Researcher: The target is a VapC family toxin from a type II toxin-antitoxin system of Halobacteria.

Target sequence: MNCLDSSYLIDYLEAHDGAKGWLESNEEQPLATTTVALYETYRGILWSGSSMTMDGVFETFNWAIVLPFDEAAAREAALIQRELRENGTPVGTPDVMIGAITRSVDSTVVTRDSDFDYIPNLSVENY

Starting minibinder, 94 residues: SRAEARRRALEEFKRAIEEPDLEEAASVDADEVNRKTAELLIRFAEVPWSEEEKEVQREGWREARRAALEDPGLSAYILLKFAQFLEAMIEAGQ

Computed backbone of the complex, before any changes:
């Protein structure tokens, strides 16, 4: 299953051609996002002074399966952080949390952010 | 037949989202439904479906997405019914 990260959500809201093209090629299959990706998108909208609202963001993606940062994801995030420390490849905490949610359900993260490539045993798809 | 059971599951799903049970909708645990649906989708992908069976699932998802866009307040309920549809398809494929 494909799980949309915050970079995808923001790109889609900004009408990025790659994000729109990707969705057009994948809209007939179930898609997910995470509560963490939504948080980052909401924060970005509020910080930028955009005319977009948090309700507008939610309604735009209300068709997506929304995966929470739950207890299983918390365990997975801790394991990822240890793995990244052992490899000397730090990744920002929100990306670790999104990766943890996605890895905990054996799924693929859809992103433009190459930092996800450092997370071991995580399937990554670009757009 | 198995083909009839899958088409019946799709028709039951479509009926459930056209005529929603509002009491059931009020009791939906969105977080549990989201996780269960993700697990069912993983299981669904592991079955060697025919192209016709894949199209039944695609039609179910198209209807789920359309309904959620038309009525955002029912998205968790619609997803619950989609999960029940996936489960019925998996059971009929066994």
């Amino acid at each position: 299953m494909n799980c949309l990260d915050s970079s995808y959500l923001i790109d889609y809201l900004e009408a990025h051609d790659g994000a729109k093209g990707w969705l057009e090629s994948n809209e007939e299959q179930p898609l997910a996002t995470t509560t963490v990706a939504l948080y980052e998108t909401y924060r970005g909208i509020l910080w930028s002074g955009s005319s977009m609202t948090m309700d507008g963001v939610f309604e735009t993606f209300n068709w997506a399966i929304v995966l929470p940062f739950d207890e299983a994801a918390a365990r997975e995030a801790a394991l990822i952080q240890r793995e990244l420390r052992e490899n000397g490849t730090p990744v920002g905490t929100p990306d670790v949390m999104i990766g943890a949610i996605t890895r905990s359900v054996d799924s693929t993260v859809v992103t433009r952010d190459s930092d996800f490539d450092y997370i071991p045993n995580l399937s990554v798809e670009n757009y | 037949s198995r083909a009839e059971a899958r088409r019946r599951a799709l028709e039951e799903f479509k009926r459930a989202i056209e005529e929603p049970d509002l009491e059931e909708a009020a009791s939906v645990d969105a977080d549990e439904v989201n996780r269960k649906t993700a697990e069912l989708l993983i299981r669904f992908a592991e079955v060697p479906w025919s192209e016709e069976e894949k199209e039944v699932q695609r039609e179910g998802w198209r209807e789920a997405r359309r309904a959620a866009l038309e009525d955002p307040g029912l998205s968790a309920y619609i997803l619950l019914k989609f999960a029940q549809f996936l489960e019925a398809m998996i059971e009929a494929g066994q």

Where does the binder sit?

Modeller: Its third, fourth and fifth helices cover the target's Glu27 to Pro30 loop, Trp63, and the strand carrying Ile65 and Val66. All structures and binding outcomes here are computed, not measured.

Researcher: Binder Asn34, in helix 3, rests against target Ile65 and Val66 and hydrogen-bonds to the Val66 backbone. What does N34H do?

Modeller: Computed binding goes up, so this variant becomes the parent, the design that further changes build on. Histidine keeps the same contacts; its ring may fit the strand more snugly.

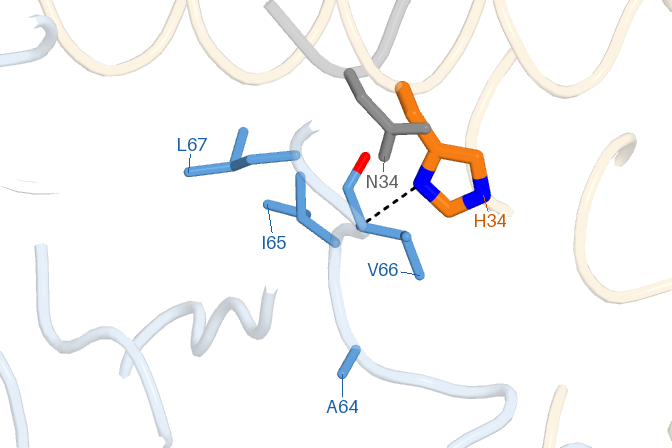
N34H beside target Ile65 and Val66, with the old side chain gray, the new one orange and target residues blue. Here and below, any dashes link polar atoms that lie close in one sampled model; the text goes by what most predictions agree on, which may be fewer bonds.

Researcher: In this parent, binder Arg35 only grazes target Pro68. What about R35Y?

Modeller: It ranks worse. Tyrosine just brushes target Asp70, an acidic neighbour that may prefer arginine's positive charge.

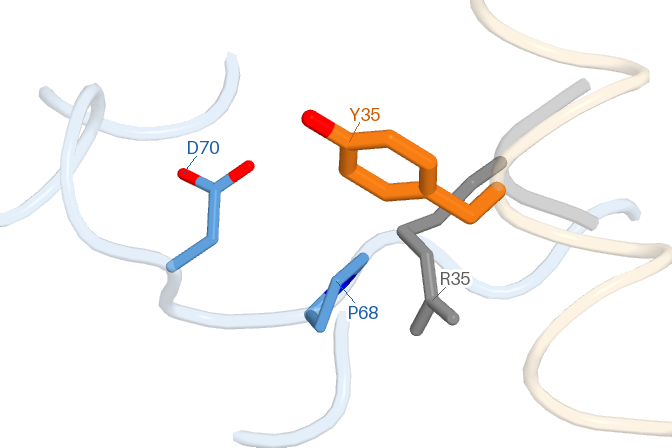
R35Y near target Pro68 and Asp70.

Researcher: Binder Trp61, in helix 4, lies against target Glu28, Gln29, Pro30 and Trp63, hydrogen-bonding to the backbone of Glu27 and Gln29. And W61R?

Modeller: Predicted affinity falls sharply, and the binder has no reliable placement. Flexible arginine probably cannot replace a broad ring that both packs and donates a hydrogen bond.

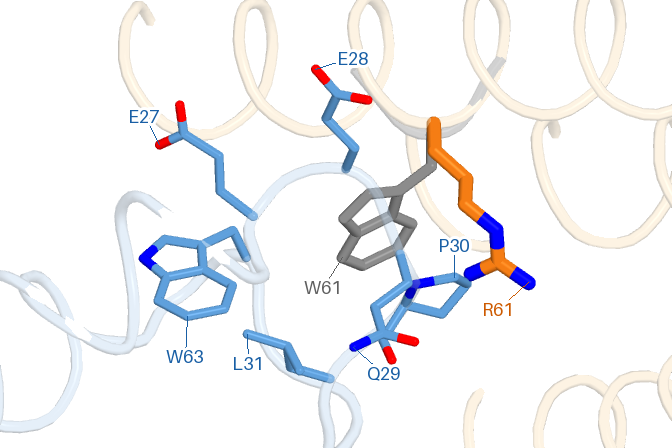
W61R laid onto the parent's pose, with target Glu27 to Leu31 and Trp63.

Researcher: Binder Arg62 forms a salt bridge with target Glu28, while binder Arg65 pairs with target Glu27 and touches Trp63. What happens with R62M and R65A?

Modeller: Computed binding goes far down, leaving the pose uncertain. Removing both charge pairs is a plausible cause, but the two effects cannot be separated.

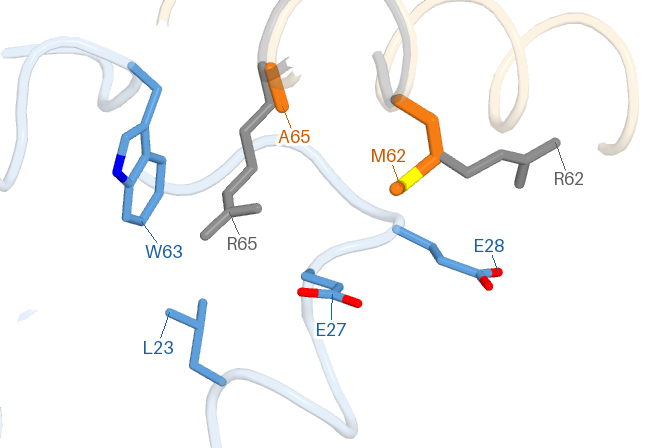
R62M and R65A on the parent's pose, near target Glu27, Glu28 and Trp63.

Researcher: How about R65E alone, beside target Glu27 and Trp63?

Modeller: It is predicted to impair binding severely, and no dependable pose emerges. Glutamate would probably repel Glu27.

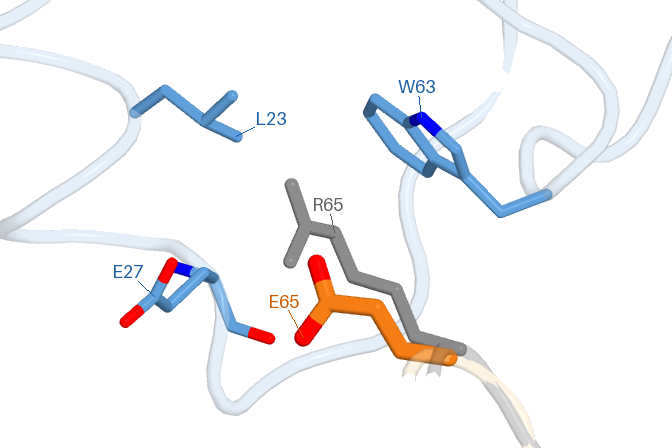
R65E on the parent's pose, near target Glu27 and Trp63.

Researcher: And R65F, putting an aromatic ring in that spot?

Modeller: Predicted affinity falls. Phenylalanine touches target Glu27 and Trp63 but cannot form the salt bridge. Binder Trp61 also loses target Trp63, and binder Phe82 loses target Pro30, suggesting that the disturbance spreads.

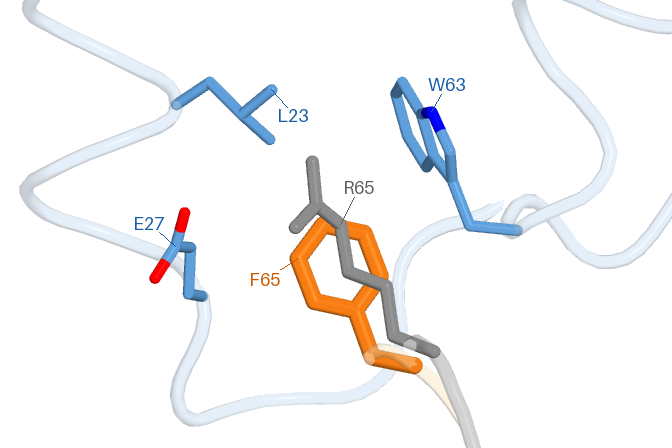
R65F beside target Leu23, Glu27 and Trp63.

Researcher: What does R65H do in place of the same arginine?

Modeller: It ranks far worse, with no trustworthy pose. Histidine is shorter and mostly uncharged, so it probably pairs poorly with target Glu27.

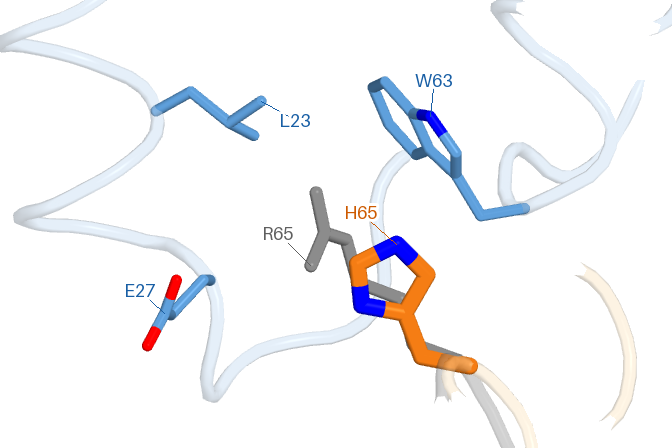
R65H beside target Leu23, Glu27 and Trp63.

Researcher: Binder Arg58 skims target Glu28, and binder Leu69 leans on target Trp63. What about R58H with L69Q?

Modeller: The predicted effect is negative. His58 meets Glu28 and Gln69 still touches Trp63. However, binder Trp61 trades target Trp63 for Ile65 and loses its bond to Glu27, while binder Phe82 leaves target Pro30. That rearrangement may be the cost, though either change could cause it.

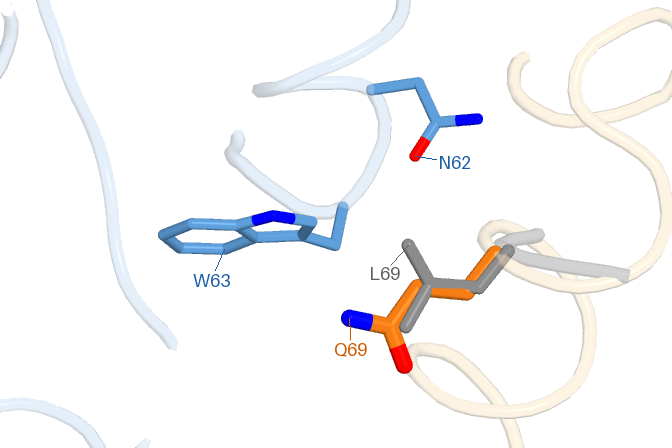
L69Q beside target Asn62 and Trp63.

Researcher: And R58W with R65V, replacing the arginines by target Glu28 and Glu27?

Modeller: Computed binding goes down steeply, and the placement is unresolved. Losing binder Arg65 could suffice, given the single changes there, but the tryptophan's share is unknown.

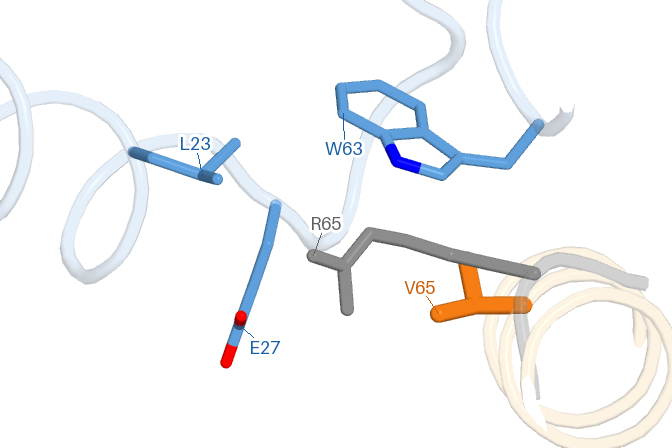
R65V on the parent's pose, near target Glu27 and Trp63.

Researcher: Binder Arg62 pairs with target Glu28, and binder Phe82, in helix 5, covers target Pro30. What do R62K and F82E do together?

Modeller: The variant ranks far worse and lacks a reliable pose. Lysine preserves the charge, so the likelier problem is a carboxylate against the nonpolar proline ring.

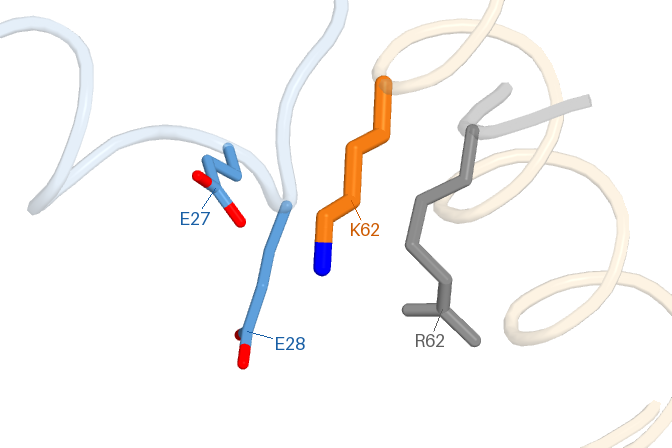
R62K near target Glu27 and Glu28.

Researcher: Binder His34 contacts target Ile65 and bonds to the Val66 backbone. How does H34M fare?

Modeller: Predicted affinity falls a long way, with no clear binding arrangement. Methionine's side chain cannot donate a hydrogen bond, which may matter beside this strand.

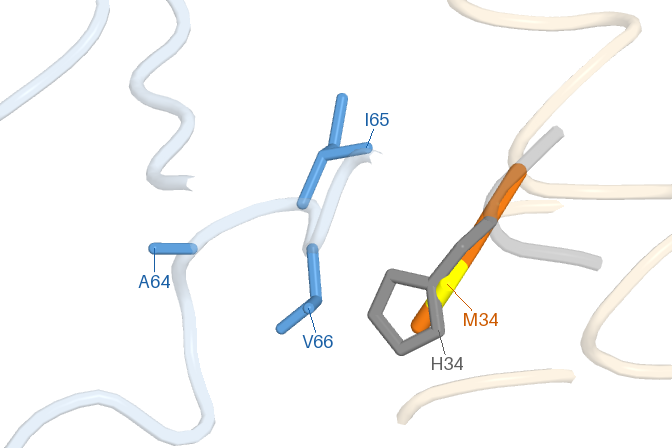
H34M beside target Ala64, Ile65 and Val66.

Researcher: Binder Trp61 and Arg65 both reach target Glu27 and Trp63. What about W61N with R65M?

Modeller: The predicted effect is strongly negative, and the pose is uncertain. The large ring and the salt bridge disappear together, and both losses probably contribute.

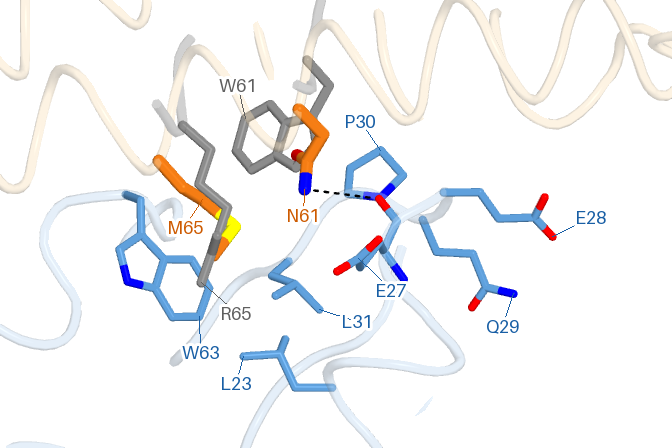
W61N and R65M with target Glu27 to Leu31 and Trp63.

Researcher: Binder Leu41, in helix 3, sits against target Pro30. And L41F?

Modeller: It is predicted to impair binding greatly. There is no dependable pose to inspect, but phenylalanine may be too bulky for the space.

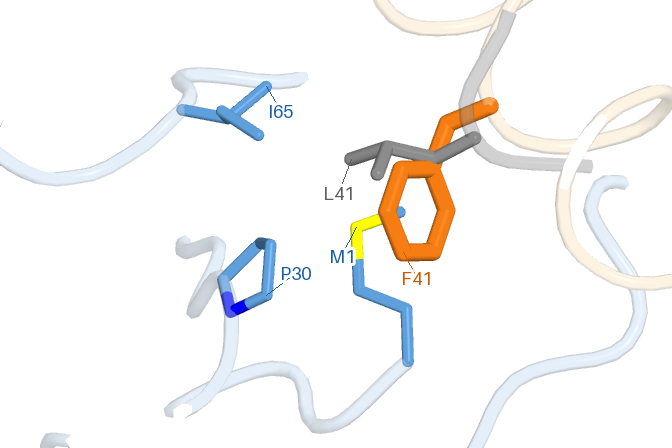
L41F on the parent's pose, near target Met1, Pro30 and Ile65.

Researcher: What about R62K with F82L, at the positions touching target Glu28 and Pro30?

Modeller: Computed binding goes far down, without a settled placement. If position 82 is responsible, being hydrophobic is not enough there, although this pair alone cannot clear the lysine.

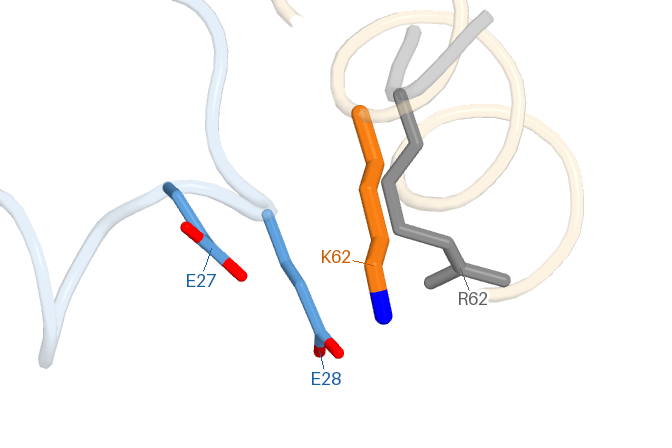
R62K beside target Glu27 and Glu28.

Researcher: Binder Gln57 touches target Pro30, next to binder Trp61 on the same loop. What do Q57G and W61F do?

Modeller: Together they rank far worse. Gly57 makes no lasting contact, Phe61 touches only target Gln29 and Pro30, and binder Phe82 loses Pro30. Phenylalanine lacks tryptophan's hydrogen-bonding NH, and glycine may also loosen the helix.

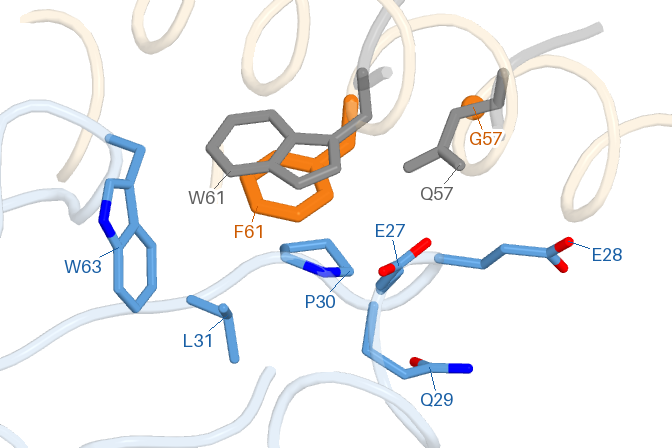
Q57G and W61F with target Glu27 to Leu31 and Trp63.

Researcher: Binder Ile42 contacts target Val105, while binder Ala45 has no consistent partner. How about I42M with A45K?

Modeller: The pair is predicted to improve binding and joins N34H in the parent. Met42 keeps the Val105 contact, and Lys45 gains a salt bridge with target Asp106 and a hydrogen bond to its backbone. That added pairing may help, though neither change is isolated.

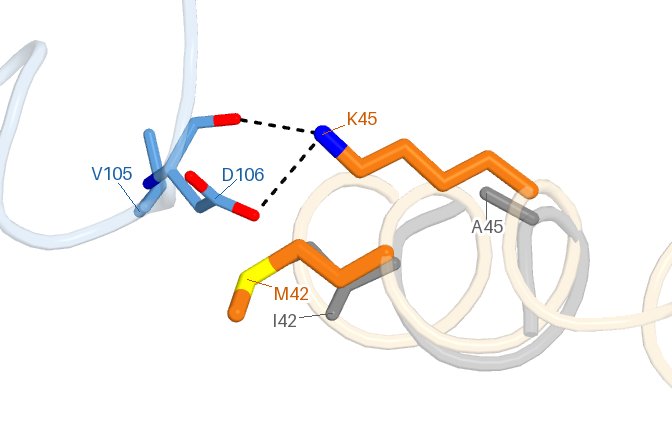
I42M and A45K beside target Val105 and Asp106.

Researcher: Binder Leu41 still meets target Pro30, and binder Arg62 still pairs with target Glu28. What about L41V with R62K?

Modeller: Predicted affinity rises greatly, and both changes enter the parent. Val41 touches target Met1 as well as Pro30, while Lys62 has no stable contact. Binder Met42 moves from target Val105 to Met1, and binder Lys45 loses its bonds to target Asp106. The smaller valine may let helix 3 settle better, though the credit belongs to the pair. Since lysine is tolerated here, the earlier R62K variants probably suffered from losing Phe82.

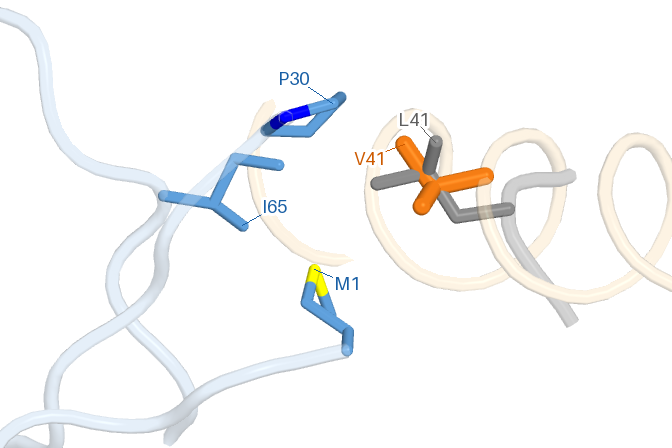
L41V beside target Met1, Pro30 and Ile65.

Researcher: Binder Gln57 and Trp61 retain their contacts with the loop around target Pro30. What do Q57E and W61F do?

Modeller: Computed binding goes down sharply. Glu57 still touches Pro30, and Phe61 lies along target Glu27 to Pro30, but without the backbone hydrogen bonds or the Trp63 contact. Those losses probably matter, and extra negative charge near this acidic loop may too.

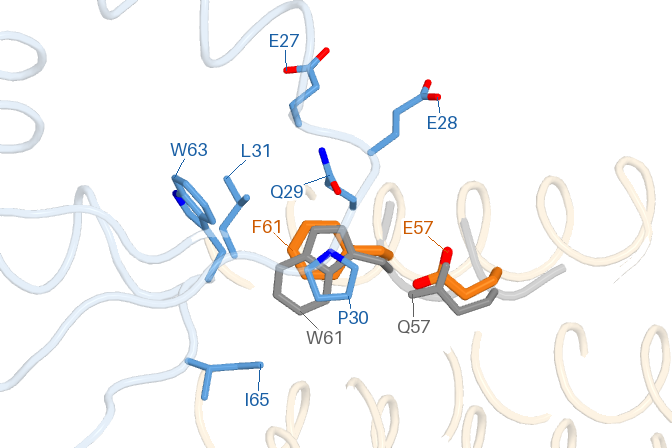
Q57E and W61F with target Glu27 to Leu31, Trp63 and Ile65.

Researcher: And H34D, where the binder's histidine meets target Ile65 and Val66?

Modeller: It ranks far worse. Aspartate keeps those contacts, including the hydrogen bond, while binder Met42 loses target Met1. The contacts hardly explain so large a drop; partly burying a charge might.

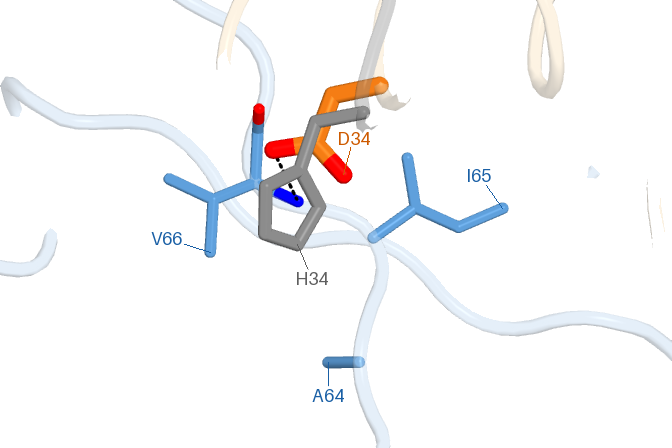
H34D beside target Ala64 to Leu67.

Researcher: Which design comes out best overall?

Modeller: The one carrying N34H, L41V, I42M, A45K and R62K, which ranks far better than the start.

Its sequence: SRAEARRRALEEFKRAIEEPDLEEAASVDADEVHRKTAELVMRFKEVPWSEEEKEVQREGWKEARRAALEDPGLSAYILLKFAQFLEAMIEAGQ

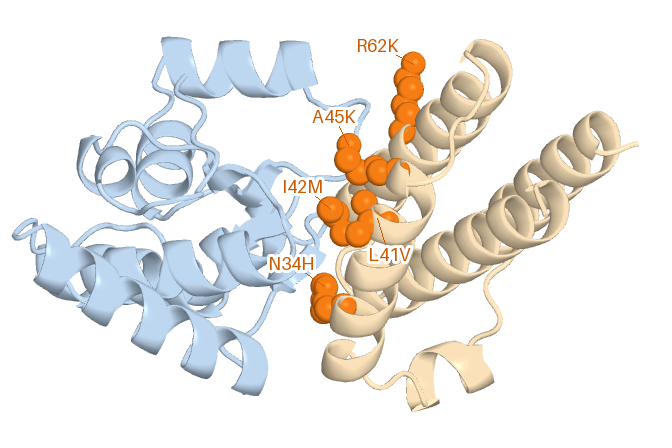
The whole final complex, target pale blue and binder pale orange, with side chains that differ from the start as orange spheres.

Researcher: So what does this target want from a binder?

Modeller: On helix 4, the predictions favor tryptophan at 61, spanning the target's Glu27 to Pro30 loop and bonding to its backbone, and arginine at 65, pairing with target Glu27 while lying against Trp63. They also appear to favor phenylalanine at binder position 82 over target Pro30, although that evidence comes from paired changes.

On helix 3, they favor histidine at 34, a mostly neutral hydrogen-bonding residue against the target strand, and a compact hydrophobic side chain at 41. In the best design, binder Val41 and Met42 both touch target Met1, and the salt bridges from binder positions 45 and 62 are absent, so those seem dispensable.

The predictions argue against methionine or aspartate at binder position 34, tyrosine at 35, a bulky ring at 41, and giving up Trp61, Arg65 or Phe82.